Our target is FlbE, a protein from Alphaproteobacteria. The site we are looking at is mostly helical, a surface rich in alanine and leucine with histidines and charged side chains among them.

Here is the target sequence: MPIKYNFDTSFGDNRQDKVQEELDDLRRQIGEAREAGRREGHAAGRAEALRELEQTLVQTLNKLIASCADLAQERQELERQLEADAANLAHAIARTLSPALMKNHPLAEIEALVADCLDGARREPRLVVRVHESLAEPLGQRLDALKINNHFAGQIILLDDPALGPLDCRVEWPDGGAERDQAALHKQIEAAVGRFMAKDDHQSTTDRKAPQAPSGAQIGQTE

And here is our starting design, a minibinder of 90 residues: SPRYVLFLVMKHLMKILVYIMLHEVEDNGNPEGIKASEEMLNRLKEVETIEELIEAIEQFLRDLEDAGVSPDNDVIKMTRSVLEVLKEAV

Folding the sequences together gives this model.
């Protein structure tokens, strides 16, 4: 029957109608399968794209969280450094404005340093405080009050240290420490003052906002 | 910021001055002066702003006056100078 399609018109009328109907059904079936495949391909492509976007979003959020943690750590270190520089400048101001008062009360600066260390190291089981021999006994009489005022539950070990100058102090704990070196302190204060004064001269208006501790105070610009 | 640096410097300066006052009032046997000085050390832990530091200093000066500390005392003079500097910054 394959060759009869060439020139059999009377035979072909009925068969040709049936063949055309089968061809139309096959064409319709192909069209339906193509559209179903296209819809399924579109849904799979959207699902894959959404999943890739979701994974990218999660990765981006994780990077942001890590960067925020890094910034928070850098901010805390800058605050610690600023507090140390401010304390050093306060010591220099006191000595400059009233040298006689500071000479008559040599322990006051050391007590202020120890108090700051106790506050910063509140969780430590032990602090070692090293001072010159001449100040060891007077400071020892103050240690209980320093512990109570600073809520320090650990032990304070007081040692005299012959390597220290008469006004020098060293405070140590397992993960940190502080020391007072009078000559180095003076150099650090001069450098800190120089940096601060150069910043103000370079920026005639101060538009930088300092982070405030959470106290409910209004956040404002300082000039 | 310049205001925050001023606050930190003056707070630390006040700590030194309060320890000096504590030693002087202990040497003189002045229990009211001792109490005033110890209360001021506690206030200094809690202040977070220039305004709070001003209030703490004003209370300290009142307490020392009530304790009979001379207004000619060098710690009181320096404390009043700190107070003046802080008030000009507000």
């Amino acid at each position: 029957m394959p060759i009869k399609y060439n020139f059999d018109t009377s035979f072909g009328d009925n068969r040709q109608d049936k063949v055309q109907e089968e061809l139309d059904d096959l064409r319709r079936q192909i069209g339906e399968a193509r559209e179903a495949g296209r819809r399924e391909g579109h849904a799979a492509g959207r699902a894959e794209a959404l999943r890739e976007l979701e994974q990218t979003l999660v990765q981006t959020l994780n990077k942001l969280i890590a960067s925020c943690a890094d910034l928070a750590q850098e901010r805390q270190e800058l605050e610690r450094q600023l507090e140390a520089d401010a304390a050093n400048l306060a010591h220099a101001i006191a000595r400059t404005l009233s040298p006689a008062l500071m000479k008559n009360h040599p322990l006051a600066e050391i007590e202020a340093l120890v108090a700051d260390c106790l506050d910063g190291a509140r969780r430590e089981p032990r602090l070692v405080v090293r001072v010159h021999e001449s100040l060891a006994e007077p400071l020892g009489q103050r240690l209980d009050a320093l512990k109570i005022n600073n809520h320090f539950a650990g032990q304070i070990i007081l040692l005299d240290d012959p390597a220290l100058g008469p006004l020098d102090c060293r405070v140590e704990w397992p993960d940190g420490g502080a020391e007072r070196d009078q000559a180095a302190l003076h150099k650090q204060i001069e450098a800190a003052v120089g940096r601060f004064m150069a910043k103000d001269d370079h920026q005639s208006t101060t538009d930088r906002k300092a982070p405030q501790a959470p106290s409910g105070a209004q956040i404002g610009q300082t000039e | 910021s310049p205001r925050y640096v001023l606050f930190l410097v003056m707070k630390h300066l006040m700590k030194i001055l309060v320890y000096i006052m504590l030693h002087e009032v202990e040497d003189n046997g002045n229990p009211e002066g001792i109490k005033a000085s110890e209360e001021m050390l506690n206030r200094l832990k809690e202040v977070e702003t220039i305004e709070e530091l001003i209030e703490a200093i004003e209370q300290f000066l009142r307490d020392l006056e009530d304790a009979g500390v001379s207004p000619d005392n060098d710690v009181i003079k320096m404390t009043r100078s700190v107070l003046e500097v802080l008030k000009e910054a507000v």

Every structure here is computed rather than measured, so take each effect on binding as a prediction.

The binder meets FlbE mainly through helix 1, with further contacts from helices 2 and 4. We compare each candidate with the best one so far, which we call the working design. Substitutions always refer to the binder.

We begin with R3L+V9D, in helix 1, which ranks about the same as the start. V9 rests against the target's A86, L89 and A90, and the charged aspartate gives up that nonpolar patch. Meanwhile, the new leucine reaches the target's E83, the binder shifts, and its M10 picks up A90. Gains may offset losses, and we keep the starting design.

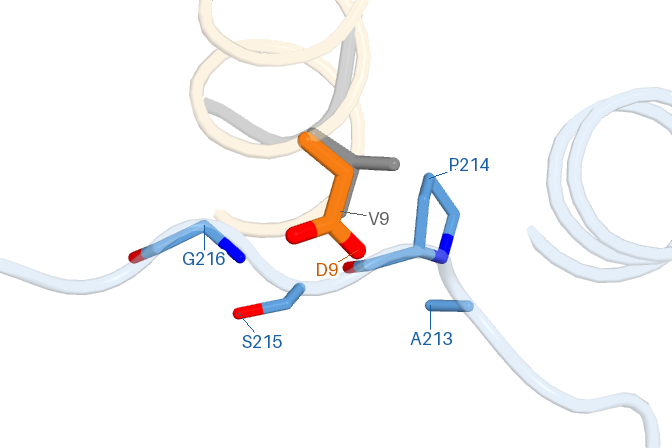
V9D near target residues A213, P214, S215 and G216, with the old binder laid onto the new pose, the old side chain gray, the new one orange and the target's residues blue. The close-ups each come from a single predicted structure, whose polar contacts are dashed; some don't hold up in repeat predictions, and the text doesn't count them.

I20H+H23S comes out behind in the prediction. Farther along helix 1, I20 sits against the target's L101, M102, H105 and A108, of which histidine keeps only L101 and A108. H23 touches the target's L107 and R142 and hydrogen-bonds to E111, whereas the shorter serine bonds to H105 instead. Either loss could explain the result.

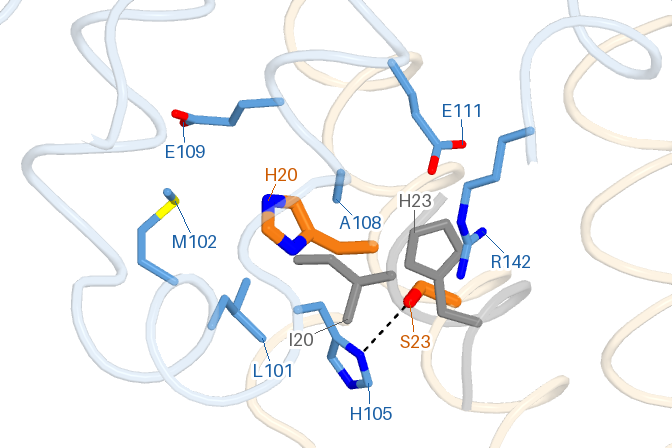
I20H+H23S among target residues L101, M102, H105, A108, E111 and R142.

Next, I20N+E48A ranks worse. The binder has no reliable placement, so we can reason only from the old contacts. E48 is a loop residue with no regular partner on FlbE, which casts suspicion on the polar asparagine replacing I20 in largely nonpolar surroundings.

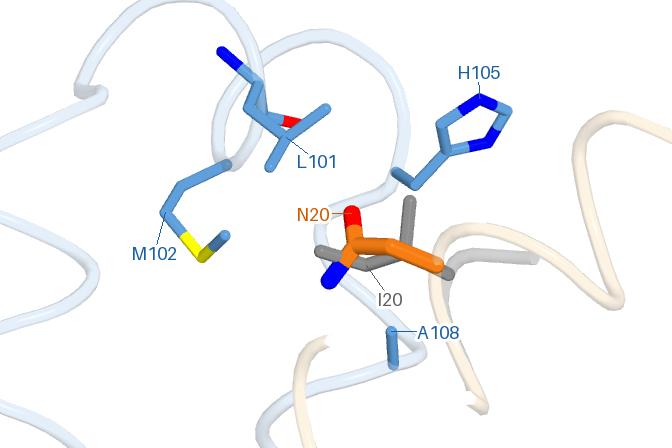
I20N beside the target's L101, M102, H105 and A108.

With H12I+H23G, the candidate again ranks worse, and its position on FlbE is uncertain. H12 normally lies against the target's A86 and A87, where a branched isoleucine may fit poorly. Glycine removes the side chain that bonds to the target's E111 and also tends to loosen a helix. We cannot separate these effects.

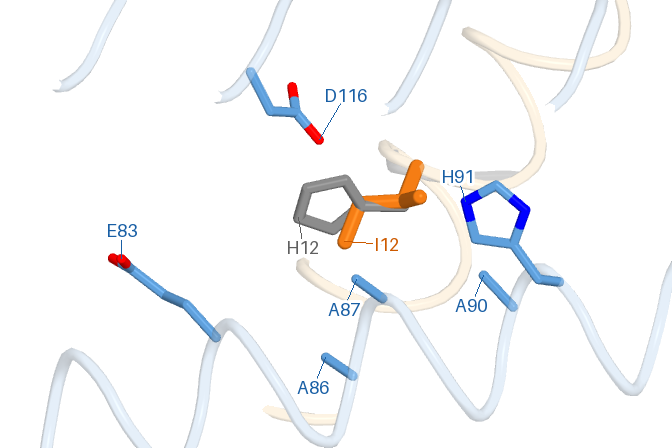
H12I with target residues E83, A86, A87, A90, H91 and D116.

Y19L+H23W comes out far behind in the prediction. The ring of Y19, on helix 1, spans the target's A108, E111, A112 and L146. Leucine may cover that patch poorly, while tryptophan may be too bulky to stand in for H23. Both ideas are inferences, since no dependable arrangement of the complex emerges.

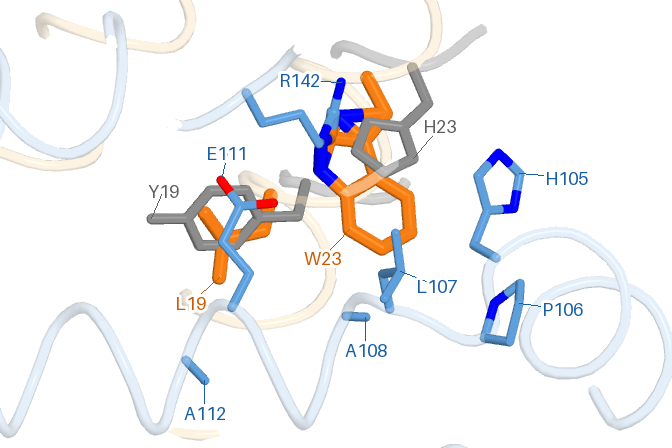
Y19L+H23W near the target's H105, L107, A108, E111, A112 and R142.

Now take S1Q+Y19A, which ranks worse. S1, at the binder's tip, only grazes the target's R208 and A210. The likelier cost is cutting the well-surrounded ring at position 19 down to a methyl group, though the model is too uncertain to show the new contacts.

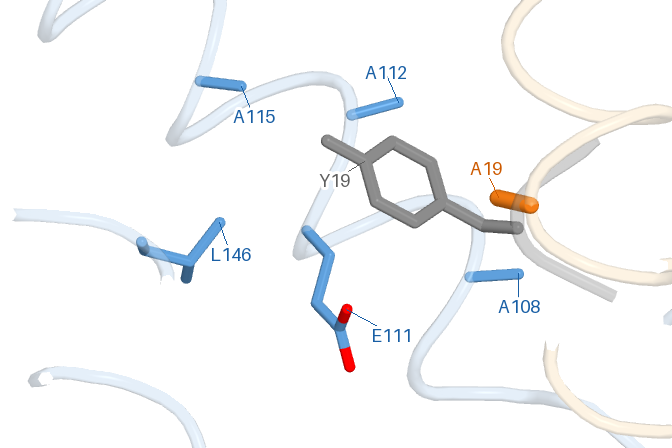
Y19A facing target residues A108, E111, A112, A115 and L146.

P2A on its own comes out about level. At the start of helix 1, proline touches the target's F196, and alanine lets that contact go. Elsewhere, the binder's H23 gains a hydrogen bond to the target's R142. The proline contact appears dispensable, but the working design stays as it is.

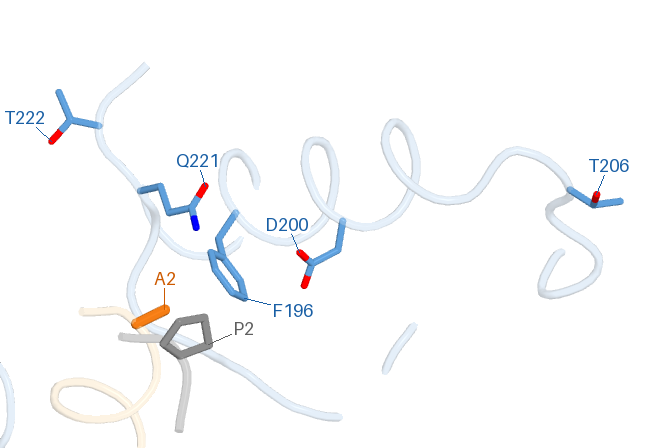
P2A with the target's F196, D200, T206, Q221 and T222.

The pair P2N+V9F falls behind in the prediction, leaving no trustworthy picture of the interface. Since position 2 tolerates alanine, we might suspect the phenylalanine, whose large ring could crowd the target's A86, L89 and A90 where valine fits. The asparagine may still contribute.

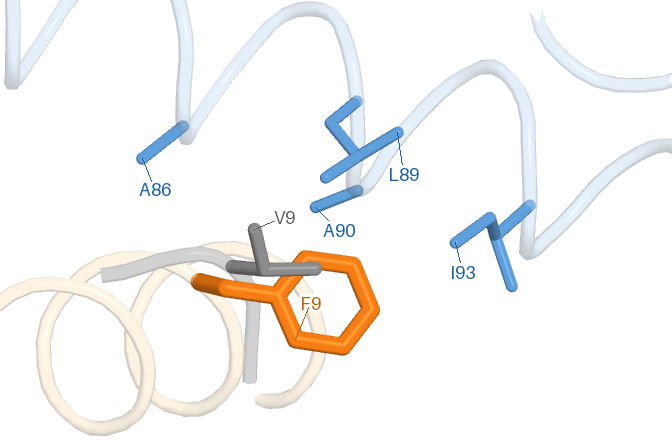
V9F beside target residues A86, L89, A90 and I93.

V5I leaves the ranking essentially unchanged. This helix 1 valine only brushes the target's L82, and isoleucine makes no lasting contact, so the extra carbon seems to have little to do. We are still working from the starting design.

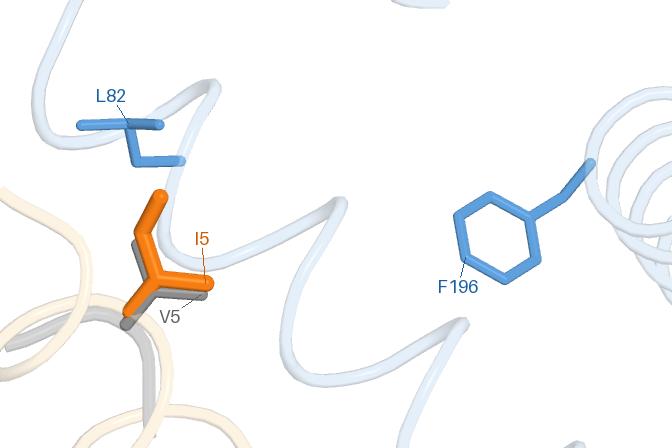
V5I near the target's L82 and F196.

I20A comes out ahead in the prediction. Of isoleucine's partners on the target, alanine keeps only H105. Farther along the helix, however, the binder's H12 trades the target's A86 for A90 and A112 and gains a hydrogen bond to H91. A very small side chain may let the whole helix settle more favorably, which would also fit the earlier results with histidine and asparagine. A20 enters the working design.

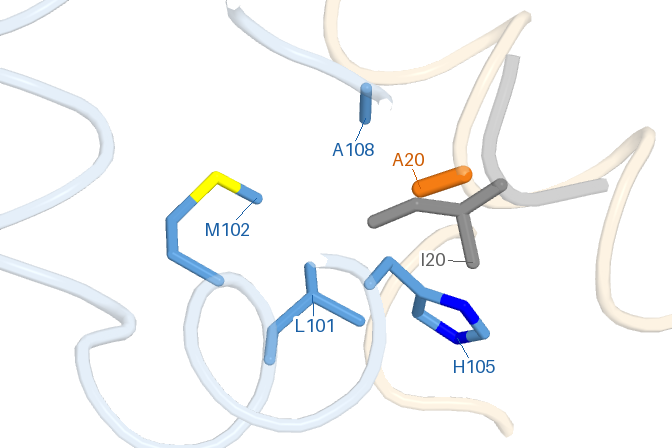
I20A among target residues L101, M102, H105 and A108.

On that background, Y19F+N28E ranks better. Phenylalanine retains the target's A108, E111, A112 and L146 and adds A115. Burying a hydroxyl without a hydrogen-bond partner is costly, so the plain ring plausibly suits this mostly nonpolar patch. Position 28, late in helix 1, stays clear of FlbE with either side chain. That makes F19 the likelier cause, although it is not tested alone, and we carry both substitutions forward.

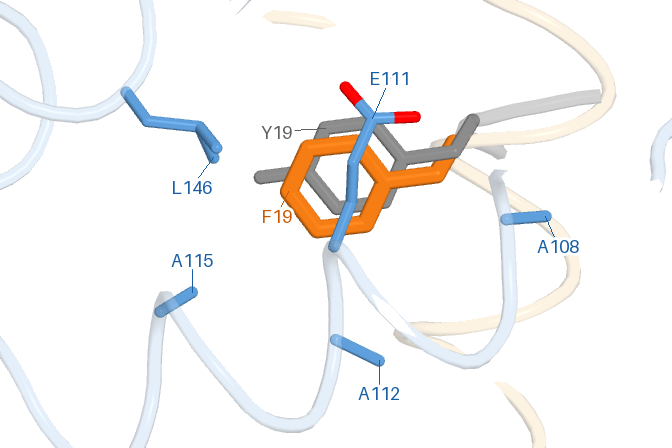
Y19F against the target's A108, E111, A112, A115 and L146.

We return to V5I, which ranks about even with the updated working design. Valine and isoleucine both just skim the target's L82, as we would expect at the edge of an interface. Valine stays.

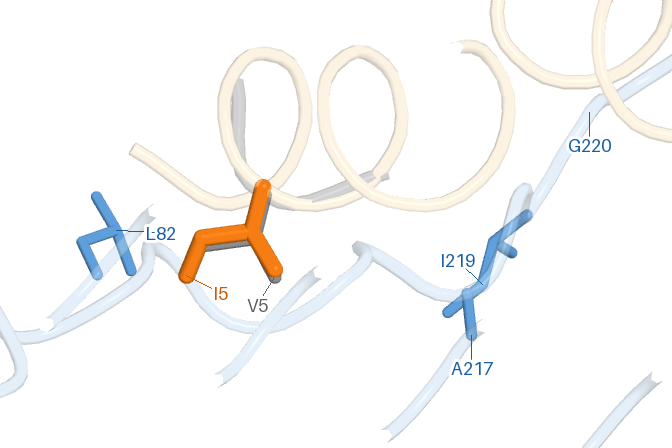
V5I with target residues L82, A217, I219 and G220.

V9L+A20Y comes out behind in the prediction. Leucine exchanges the target's A86 for I93. Tyrosine reaches beyond H105 to the target's L101, M102 and A108 and hydrogen-bonds to E109. Locally that looks attractive, but the binder's H12 loses its contact with A90 and its bond to H91, both of which arrived with A20. Added bulk at either position may disturb how the helix sits.

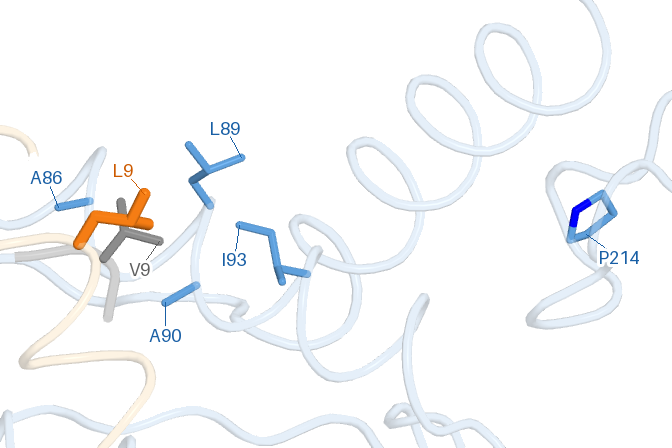
V9L near the target's A86, L89, A90 and I93.

With P2G+F19Y, the candidate ranks far worse. Restoring the hydroxyl goes with losing the target's A115, while the binder's L8 leaves E83 and A86 and its H12 slips from A90 to A86. Position 2 has no stable contact before or after, though glycine could fray the helix. Since E28 is still present, the result supports a preference for F19 without proving it.

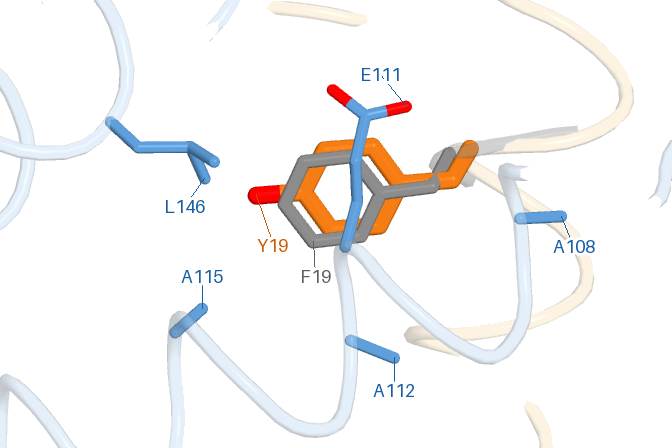
F19Y beside target residues A108, E111, A112, A115 and L146.

E38Y+D74E, on helices 2 and 4, ranks better. E38 hardly reaches the target's N149, whereas tyrosine lies against it. Likewise, D74 only grazes the target's L101, while glutamate, one carbon longer, settles onto it. Greater reach may help at either position or at both, and both substitutions join the working design.

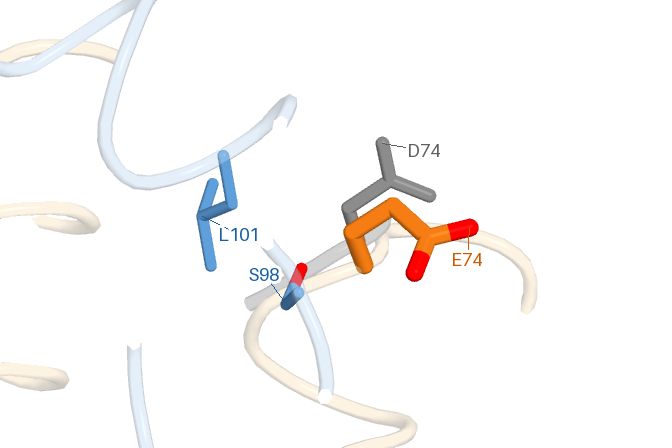
D74E with the target's S98 and L101.

The best design overall is therefore Y19F+I20A+N28E+E38Y+D74E. It comes out far ahead of the start in the prediction, and its interface is modeled with confidence.

Here is its sequence: SPRYVLFLVMKHLMKILVFAMLHEVEDEGNPEGIKASYEMLNRLKEVETIEELIEAIEQFLRDLEDAGVSPDNEVIKMTRSVLEVLKEAV

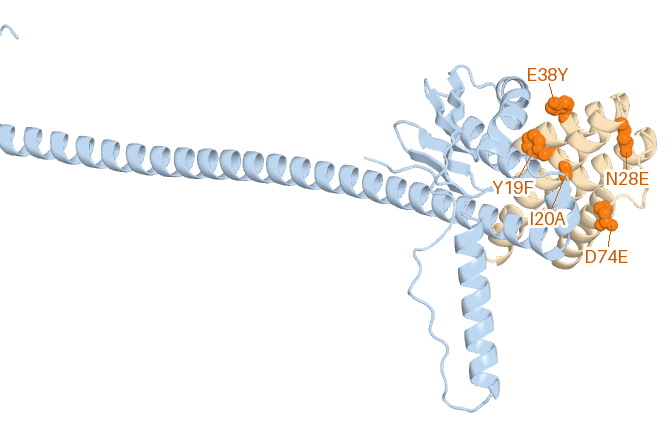
The whole final complex, with the target pale blue, the binder pale orange and the side chains that differ from the start as orange spheres.

So what does FlbE want from a binder? The predictions favor a closely seated helix 1, with L8, V9, L13 and I16 laying aliphatic side chains on the target's alanine-rich surface. At position 19 they favor an aromatic ring without a hydroxyl, facing the target's A108, A112, A115 and L146. At position 20 they favor a very small side chain, and alanine there is the one improvement shown in isolation.

Polar contacts surround this core in the model. The binder's H12 hydrogen-bonds to the target's H91 and D116, its H23 to E111 and R142, and its E24 to H105, while its K15 and E26 form salt bridges with D116 and R142, respectively. On the flanks, the binder's Y38 and K45 meet the target's N149, and its E74, V75 and M78 cover L101 and S98, with the longer side chains at 38 and 74 favored as a pair.

The predictions lean against extra bulk at 9 or 20, losing the ring at 19, and replacing the histidines at 12 or 23, though each of those warnings comes from paired substitutions. Modest changes at 2 and 5 make little difference. Above all, they favor side chains that let the whole helix fit, even when a larger one would touch more of the target.